# Fitting an antibody to a pentapeptide repeat protein

How does an antibody grip a surface where oily side chains sit among charged ones? It has to cover the former, find partners for the latter, and satisfy any backbone groups it buries. That is the problem posed by the N-terminal region of a pentapeptide repeat-containing protein from an uncultured Cetobacterium species.

Target sequence: MYIGIEIFDKEIKKETYIEKNIIQSYFENCKFIEVNFIDCIFEDIIFENSTINLTKFNGCKFDNVKFKNCEIVGVNFSELSKFILDFSLEGTLIKYCTFIKLDLKKLKFIRNIIEETSFEECNMKEIIMENNKFKEVYFKNCDMRKGNFKDCSNLQVNPLNNNLKNAIFSLDSGILILKELGIKIEN

Starting antibody Fv: VH: DVQLVESGGGLVQPGGSRKLSCSASGFTFDEYQMHWVRQAPEKGLEWVAYIESFSDPAYYADTVKGRFTISRDDPKNTLFLQMTSLRSEDTAMYYCVRVVLFGEDGDTYFWGQGTTLTVSS VL: DIVMTQATSSVPVTPGESVSISCRSSKSVERPFGDSRLYWFLQRPGQSPQLLIYRASNRASGVPDRFSGSGSGTAFTLTISRLEAEDVGVYYCMQGAGVPRTFGAGTKLELK

Predicted starting complex, target first:
């Protein structure tokens, strides 16, 4: 049981943590490199200005976990427990990550750079995904109804295999969606 | 019954070395943030160092950085302060402090009785 | 480093009166969980320090309700109502927001 942990400027590399409860804790300018969290609970956590690289969260629960100004590279979020999953991504680079069969309803992913990442079979109803920059990001069989995708760049979503009903897009994103249908847009 | 008992103080010459110990009992030592705080004679409190319970990162006051090392031996419920290159201004009562943030009863600072270090020719 | 300033070094007091002690920090001591990392300690003569107030306004366990803390950001006040003779000693503020942790220089309460 770790409560009120405050860690600054620390590199944690190739360590394994099993069934640890980490609560009301703050990590700033930390690097988690090839770390293996197994069945851990993260509750009321802030990661700020930190790097999470090739790190596993197998069976871990995220209950109010915030990533602010972080770099998250090579993380399979699909390994998280689907029972309790509440986190946010703000001002963060997400690259080479995977989101499969996750409940992301109403979560907040704002002002991120998202690259080489896939969302498959996710519940993204009412998700807040404003001001994100996308590069080679794929959405497959996702429920995106009532999602807020305003002010995103390069957001390419195939409307034939994702449910976009009542989702909010900026004009530029709307044009990209039409192009996914094979429509040619000229002025 | 939480107890913190400091030891290892005494008289040391300038430039010398000393290792302070703090024996802990009555709680699960490896889950707690531990601090050293000192008080020079007739002076105020000065924070010296702390060590976290997760991955054991350590942090130091500028006045001791590079000369002092905080460490813990969790199996033995013991906190240490290794001091080198001691100066007369390091003369103080040294307190071991257990800190809990966001505990069930709020934050706590539990202080030992202290051990006195005197750095004098 | 965050500098903690207690402008008053000594205050003569009389039992029964109310006393306020000020503490200012050179930078904000607010932390992301919506809390001010400002702590008040009392050190009675010959004793180890004792925590009175944690996170600006919360009384530590066992501390009488005549002690109260207030403030946020960079300015903080400890108030003692109906002061008792046993309340004499040196009061320190400390910030727990940054590394290094830092104390104020202390404010001594002395019986008139």
């Amino acid at each position: 049981m770790y409560i009120g942990i405050e860690i600054f400027d620390k590199e944690i590399k190739k360590e394994t943590y099993i069934e640890k409860n980490i609560i009301q804790s703050y990590f700033e300018n930390c690097k988690f490199i090839e770390v293996n969290f197994i069945d851990c609970i993260f509750e009321d956590i802030i990661f700020e200005n930190s790097t999470i690289n090739l790190t596993k969260f197998n069976g871990c629960k995220f209950d109010n976990v915030k990533f602010k100004n972080c770099e998250i590279v090579g993380v399979n979020f699909s390994e998280l427990s689907k029972f309790i999953l509440d986190f946010s991504l703000e001002g963060t680079l997400i690259k080479y990550c995977t989101f499969i069969k996750l409940d992301l309803k109403k979560l907040k992913f704002i002002r991120n750079i998202i690259e080489e990442t896939s969302f498959e079979e996710c519940n993204m109803k009412e998700i807040i995904m404003e001001n994100n920059k996308f590069k080679e990001v794929y959405f497959k069989n996702c429920d995106m109804r009532k999602g807020n995708f305003k002010d995103c760049s390069n957001l390419q979503v195939n409307p034939l295999n994702n449910n976009l009903k009542n989702a909010i897009f900026s004009l530029d994103s709307g044009i990209l969606i039409l192009k996914e249908l094979g429509i040619k847009i000229e002025n | 019954d939480v107890q913190l008992v400091e030891s290892g103080g005494g008289l040391v010459q300038p430039g010398g070395s000393r290792k302070l110990s703090c024996s802990a009992s009555g709680f699960t030592f490896d889950e707690y943030q531990m601090h050293w705080v000192r008080q020079a004679p007739e002076k105020g409190l000065e924070w010296v160092a702390y060590i976290e319970s997760f991955s054991d990162p350590a942090y130091y006051a500028d006045t001791v950085k590079g000369r002092f090392t905080i460490s813990r031996d969790d199996p033995k419920n013991t906190l240490f302060l290794q001091m080198t290159s001691l100066r007369s201004e390091d003369t103080a009562m040294y307190y071991c402090v257990r800190v809990v943030l966001f505990g069930e009863d709020g934050d706590t600072y539990f202080w030992g009785q202290g051990t006195t270090l005197t750095v004098s020719s | 480093d965050i500098v903690m300033t207690q402008a008053t070094s000594s205050v003569p007091v009389t039992p029964g009166e109310s006393v306020s002690i000020s503490c200012r920090s050179s930078k904000s001591v607010e932390r992301p969980f919506g809390d001010s990392r400002l702590y008040w300690f009392l050190q009675r003569p010959g004793q180890s320090p004792q925590l009175l107030i944690y996170r600006a306004s919360n009384r530590a366990s066992g501390v009488p309700d005549r002690f109260s803390g207030s403030g946020s950001g960079t300015a903080f006040t400890l108030t003692i109502s109906r002061l008792e003779a046993e309340d004499v000693g040196v009061y320190y503020c400390m910030q727990g927001a940054g590394v290094p942790r830092t104390f104020g220089a202390g404010t001594k309460l002395e019986l008139k």

Every structure and outcome here comes from computation, and none from experiment. HC and LC mark the antibody's heavy and light chains, each numbered sequentially rather than by an antibody numbering scheme. Each candidate is compared with the parent sequence, the best design up to that point.

## Candidate 1

HC Gln33Asn + HC Glu52Trp is predicted to diminish binding sharply, and no reliable pose emerges. In the parent, Gln33 only grazes target Gly4, but Glu52, in CDR-H2, lies against target Ile5 and hydrogen bonds to the Glu6 backbone. A bulky indole may not fit there, though either change could be responsible.

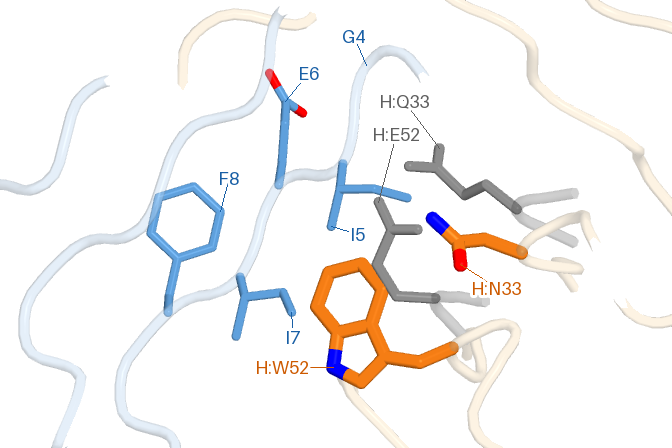
HC Gln33Asn + HC Glu52Trp, overlaid on the parent's pose near target Gly4, Ile5 and Glu6, with old side chains gray, new ones orange and target residues blue. The close-ups each come from a single predicted structure, whose polar contacts are dashed; only those that persist from model to model count as bonds in the text.

## Candidate 2

With HC Phe54Leu + HC Pro57Phe, predicted affinity rises. Leu54 keeps target Tyr2, Ile5 and Ile22 but gives up Ile7, Ile12, Tyr17 and Phe27. Phe57 retains target Ile7 and Lys10 and takes over Ile12 from HC Ser55. HC Ala58 and Tyr59 also engage target Lys10. Redistributing bulk may seat CDR-H2 better, and both changes carry forward.

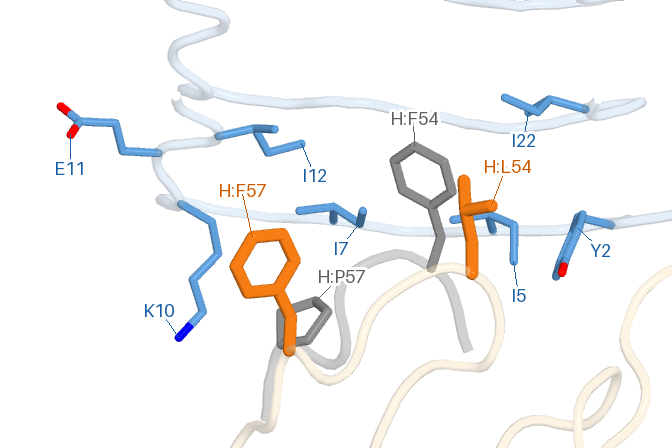
HC Phe54Leu + HC Pro57Phe among target Tyr2, Ile5, Ile7, Lys10 and Ile12.

## Candidate 3

Predicted affinity falls steeply for HC Tyr50Gly + HC Leu54Ser, which yields no dependable pose. Tyr50 only brushes target Glu6 and Phe8 in this parent, though its ring may support the loop. Serine is probably too small and polar to replace Leu54 against target Tyr2, Ile5 and Ile22.

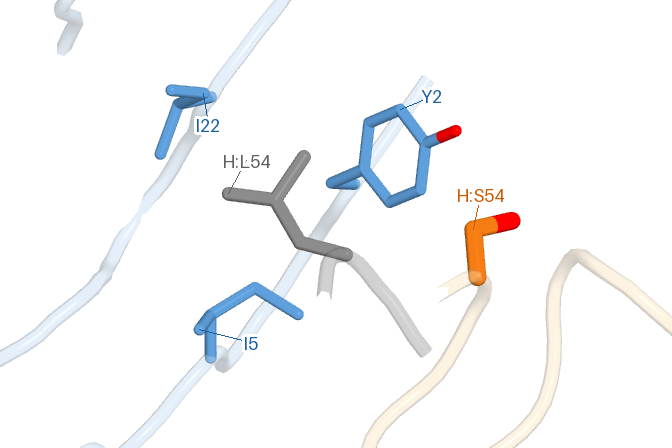
HC Leu54Ser, overlaid on the parent's pose beside target Tyr2, Ile5 and Ile22.

## Candidate 4

HC Glu52Pro + HC Leu54Ser also brings a large predicted loss, with the pose left uncertain. Besides removing leucine's nonpolar surface, it introduces a proline, which cannot reproduce Glu52's side-chain hydrogen bonding near target Glu6 and may distort CDR-H2.

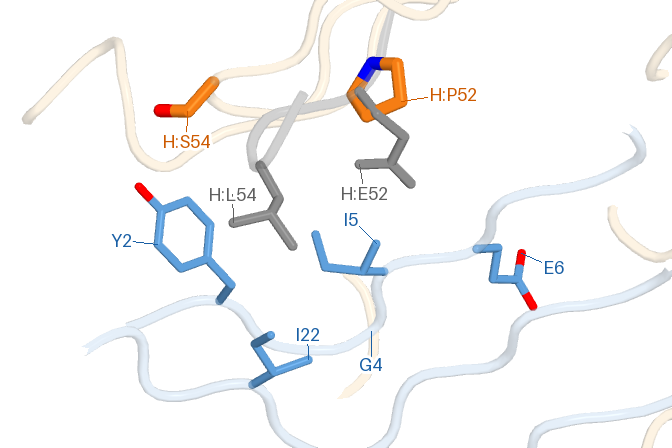
HC Glu52Pro + HC Leu54Ser, overlaid on the parent's pose near target Tyr2, Ile5 and Glu6.

## Candidate 5

LC Pro32Glu + LC Phe33Leu leaves predicted affinity about level, so the parent stays. In CDR-L1, Glu32 keeps target Ile46, loses Tyr26 and forms salt bridges with Lys66 and Lys68. Position 33 shifts from target Asp44, Ile45 and Ile46 to Gln24 and Ser25. The new charge pairs may merely offset lost packing.

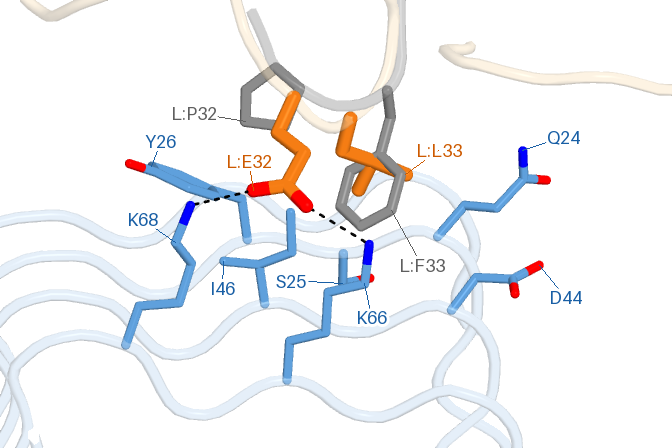
LC Pro32Glu + LC Phe33Leu near target Gln24, Tyr26, Ile46, Lys66 and Lys68.

## Candidate 6

HC Leu54Ile + LC Val99Met is predicted to diminish binding. Ile54 still meets target Tyr2 and Ile5 but misses Ile22, while Met99, in CDR-L3, touches target Phe8 as valine does. Isoleucine branches closer to the backbone than leucine, so shape may matter at HC 54.

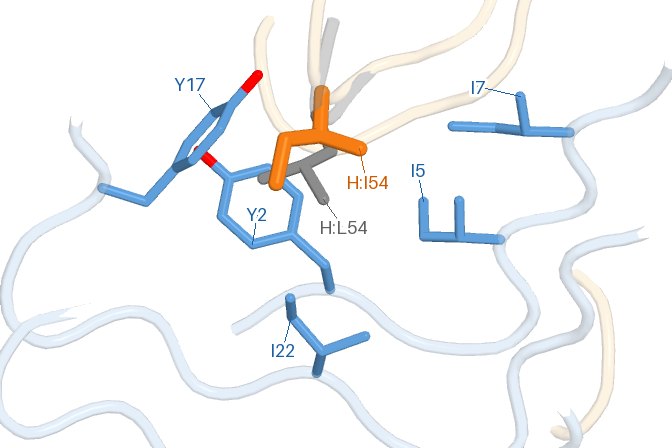
HC Leu54Ile beside target Tyr2, Ile5 and Ile22.

## Candidate 7

For HC Leu54Phe + HC Ala58Leu + LC Gly96Thr, predicted affinity falls a long way. Phe54 meets target Tyr2 and Tyr17 but loses Ile5 and Ile22, and HC Ser53 leaves Tyr2. Leu58 preserves the backbone hydrogen bond to target Lys10, and LC 96 still only skims Glu6. The starting design accommodates Phe54, so any misfit probably depends on its neighbors.

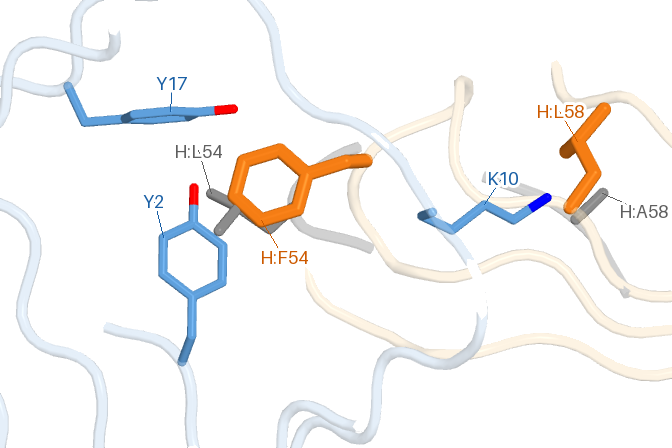
HC Leu54Phe + HC Ala58Leu near target Tyr2, Lys10 and Tyr17, with the parent overlaid on the new pose.

## Candidate 8

HC Glu52Asn + HC Leu54Phe is predicted to diminish binding greatly, and the model cannot place the antibody confidently. The shorter asparagine may fail to reach the target Glu6 backbone as Glu52 does, while the larger ring may crowd a loop that now carries HC Phe57.

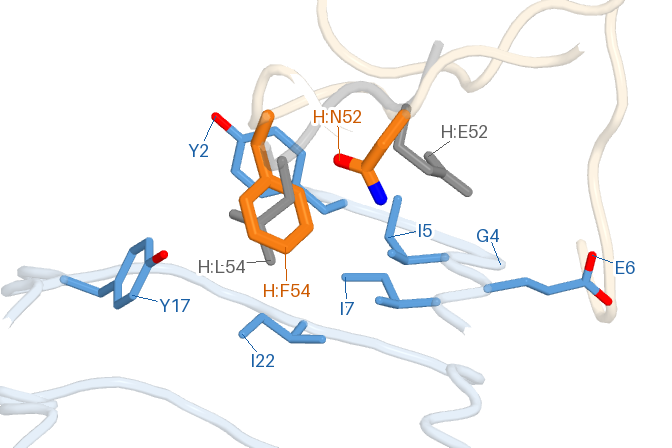
HC Glu52Asn + HC Leu54Phe near target Tyr2, Ile5, Glu6 and Tyr17.

## Candidate 9

HC Ser55Arg + HC Val100Asp is predicted to boost binding. Ser55 hardly reaches target Ile7, whereas the long, positive Arg55 forms a salt bridge with target Glu15. Position 100, in CDR-H3, has no lasting target contact either way. The bridge is the likelier explanation, though it is not isolated, and both changes join the parent sequence.

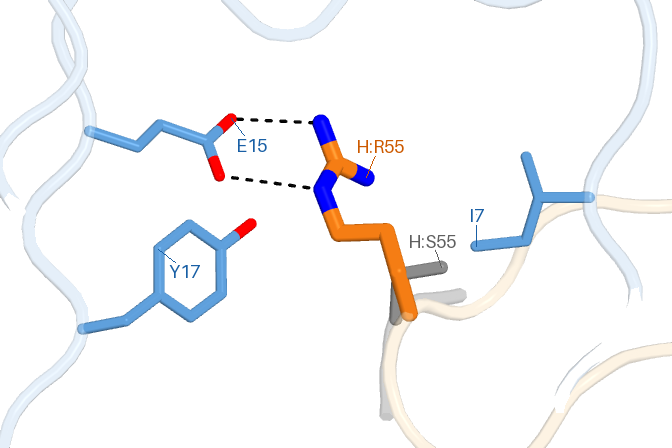
HC Ser55Arg with target Ile7, Glu15 and Tyr17.

## Candidate 10

Predicted affinity falls with HC Phe102Ser + LC Arg101Tyr. Position 102 trades packing against target Gln24 for a backbone hydrogen bond to it, and LC Pro32 loses target Tyr26. Tyr101 hydrogen bonds to target Glu6 where arginine makes a salt bridge, plausibly a poorer match for a carboxylate.

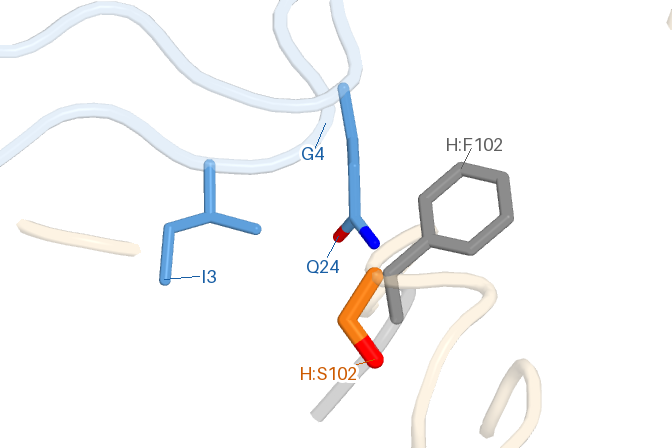
HC Phe102Ser near target Ile3, Gly4 and Gln24.

## Candidate 11

HC Glu52Leu + HC Ser53Asp is predicted to diminish binding. Leu52 removes a negative charge close to target Glu6 and touches Ile7, but forfeits Ile5 and the hydrogen bond to the Glu6 backbone. HC Tyr50 loses its bond to that backbone too, while Asp53 stays on target Tyr2. Backbone recognition may outweigh relief from charge repulsion.

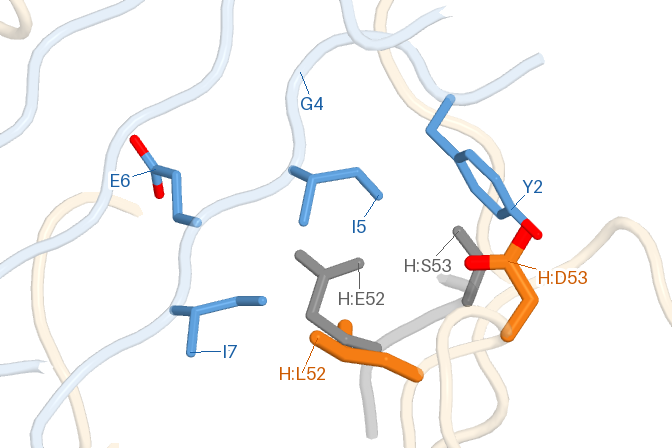
HC Glu52Leu + HC Ser53Asp beside target Tyr2, Ile5, Glu6 and Ile7.

## Candidate 12

With HC Tyr50Trp + HC Phe102Leu, predicted affinity falls. Leu102 keeps target Gln24 and adds Ile3, but Trp50 only glances off target Glu6 and Phe8. It lacks tyrosine's hydroxyl, and losing the hydrogen bond to the Glu6 backbone may cost more than the extra packing returns.

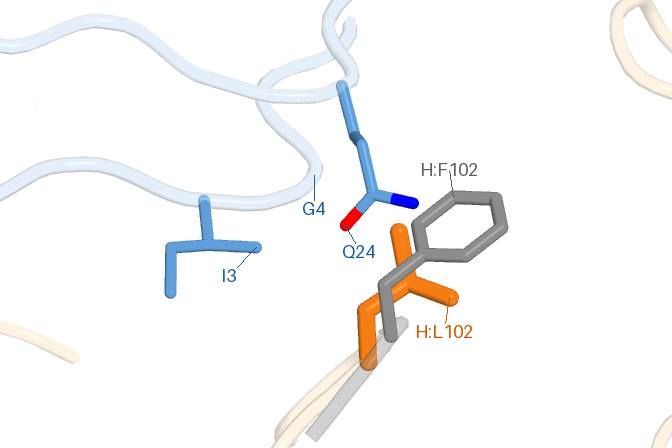
HC Phe102Leu near target Ile3, Gly4 and Gln24.

## Candidate 13

HC Ala58Met + HC Tyr59Gly + LC Gly98Leu produces a severe predicted loss and no trustworthy pose. In the parent, Ala58 bonds through its backbone to target Lys10, and Gly98 sits lightly by Phe8. Tyr59 covers target Ile7, Phe8 and Lys10 and hydrogen bonds to the Phe8 backbone, making its removal the leading suspect.

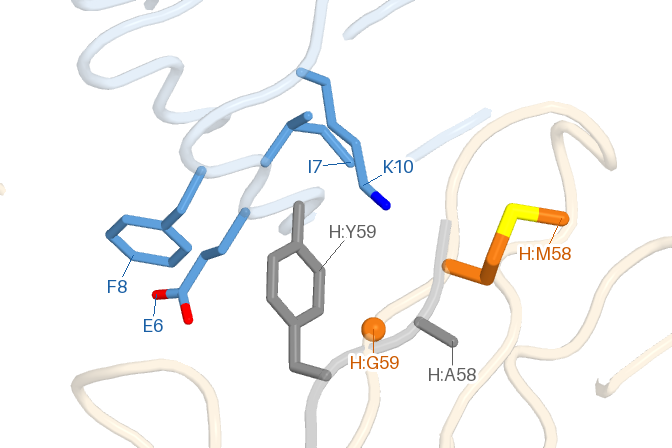
HC Ala58Met + HC Tyr59Gly near target Ile7, Phe8 and Lys10.

## Candidate 14

Predicted affinity rises for HC Asp56Gly + HC Asp100Gln + HC Phe102Gly, and all three changes are kept. Position 56 remains without a stable contact, Gln100 grazes target Ile3, and Gly102 gives up close packing on Gln24. However, HC Gly103 gains a backbone hydrogen bond to target Gln24, HC Leu54 reaches Ile7, and HC Arg55 rests against Glu15. Glycine's flexibility may let both loops settle, and shedding two carboxylates may suit the acidic residues at this site.

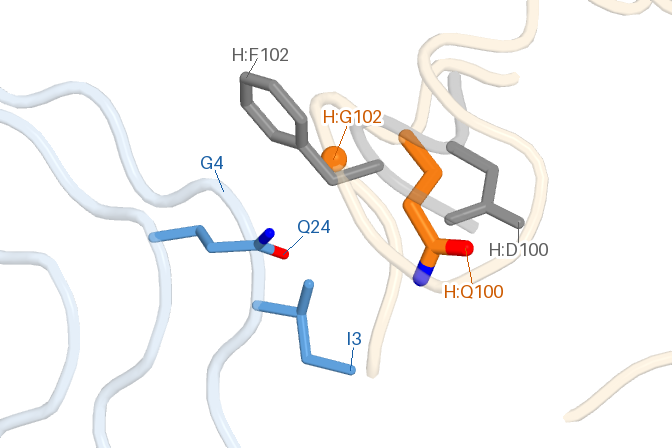
HC Asp100Gln + HC Phe102Gly near target Ile3, Gly4 and Gln24.

## Candidate 15

LC Arg31Asn + LC Arg37Pro is predicted to diminish binding drastically, leaving no credible pose. Both CDR-L1 arginines form salt bridges with target Glu6 in the parent, and Arg31 also lies against Tyr26. Neither replacement supplies positive charge, and proline may additionally disturb the loop.

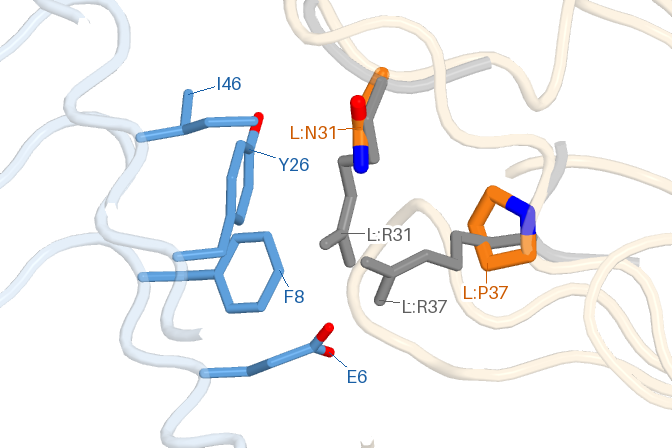
LC Arg31Asn + LC Arg37Pro, overlaid on the parent's pose near target Glu6 and Tyr26.

## Candidate 16

For HC Leu54Gln + LC Val99Ile, predicted affinity falls sharply. Ile99 maintains contact with target Phe8, but Gln54 keeps only Tyr2, abandoning Ile5 and Ile7. HC Arg55 gains a hydrogen bond to target Tyr17 while losing its packing on Glu15, and CDR-L1 contacts shift. A polar amide probably suits this oily patch poorly.

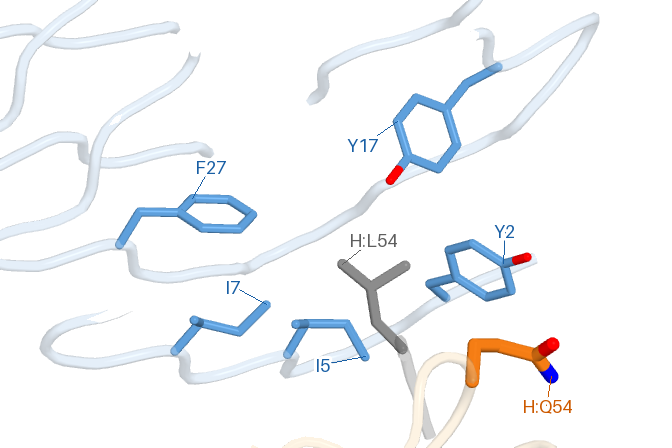
HC Leu54Gln beside target Tyr2, Ile5, Ile7 and Tyr17.

## Candidate 17

HC Phe57Ile + HC Leu101Ile is predicted to diminish binding. Ile57 holds target Ile7 and Lys10 but falls short of Ile12. Position 101 moves from target Glu6 to Gly4, adding a backbone hydrogen bond, and HC Gln33 bonds to both. HC Glu52, however, loses target Ile5 and Glu6 in exchange for Ile7. The new bonds apparently fail to compensate.

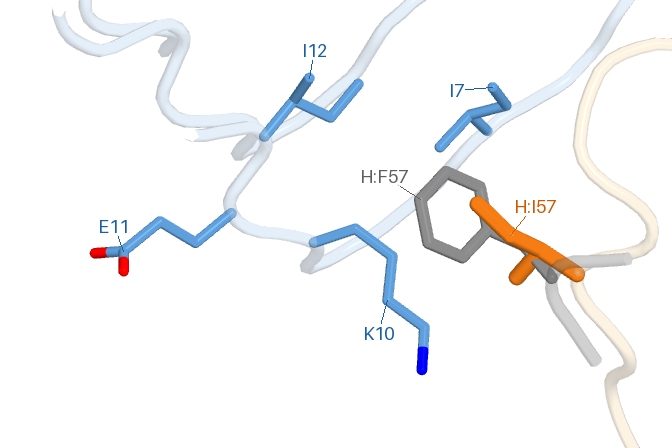
HC Phe57Ile near target Ile7, Lys10 and Ile12.

## What this target wants

The best design is candidate 14, with a confidently modelled interface and far higher predicted affinity than the start. It carries HC Phe54Leu + Ser55Arg + Asp56Gly + Pro57Phe + Val100Gln + Phe102Gly and the original light chain.

Final sequence: VH: DVQLVESGGGLVQPGGSRKLSCSASGFTFDEYQMHWVRQAPEKGLEWVAYIESLRGFAYYADTVKGRFTISRDDPKNTLFLQMTSLRSEDTAMYYCVRVQLGGEDGDTYFWGQGTTLTVSS VL: DIVMTQATSSVPVTPGESVSISCRSSKSVERPFGDSRLYWFLQRPGQSPQLLIYRASNRASGVPDRFSGSGSGTAFTLTISRLEAEDVGVYYCMQGAGVPRTFGAGTKLELK

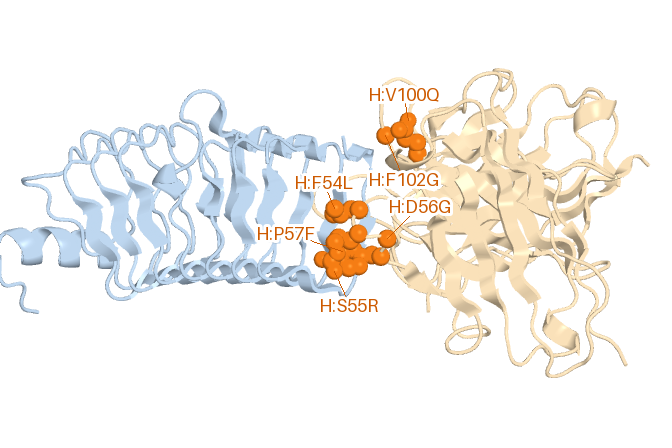
The final complex, with the target pale blue, the antibody pale orange and side chains that differ from the start as orange spheres.

Because changes come in groups, individual assignments remain inferences. The predictions favor nonpolar side chains of the right shape in CDR-H2: leucine at HC 54 against target Tyr2, Ile5 and Ile7, and phenylalanine at HC 57 spanning Ile7, Lys10 and Ile12.

They also favor hydrogen bonds to the target's backbone, from HC Tyr50 and Glu52 at Glu6 and from HC Tyr59 at Phe8. Positive charge suits the acidic residues, with LC Arg31, Arg37 and Arg101 around target Glu6 and HC Arg55 at Glu15. Glycine at HC 56 and 102 and a neutral HC 100 accompany a closer modelled fit.

The predictions argue against polar residues at HC 54, replacing HC Glu52 or either tyrosine, and removing the arginines around target Glu6. Avoid trading those interactions for new contacts elsewhere.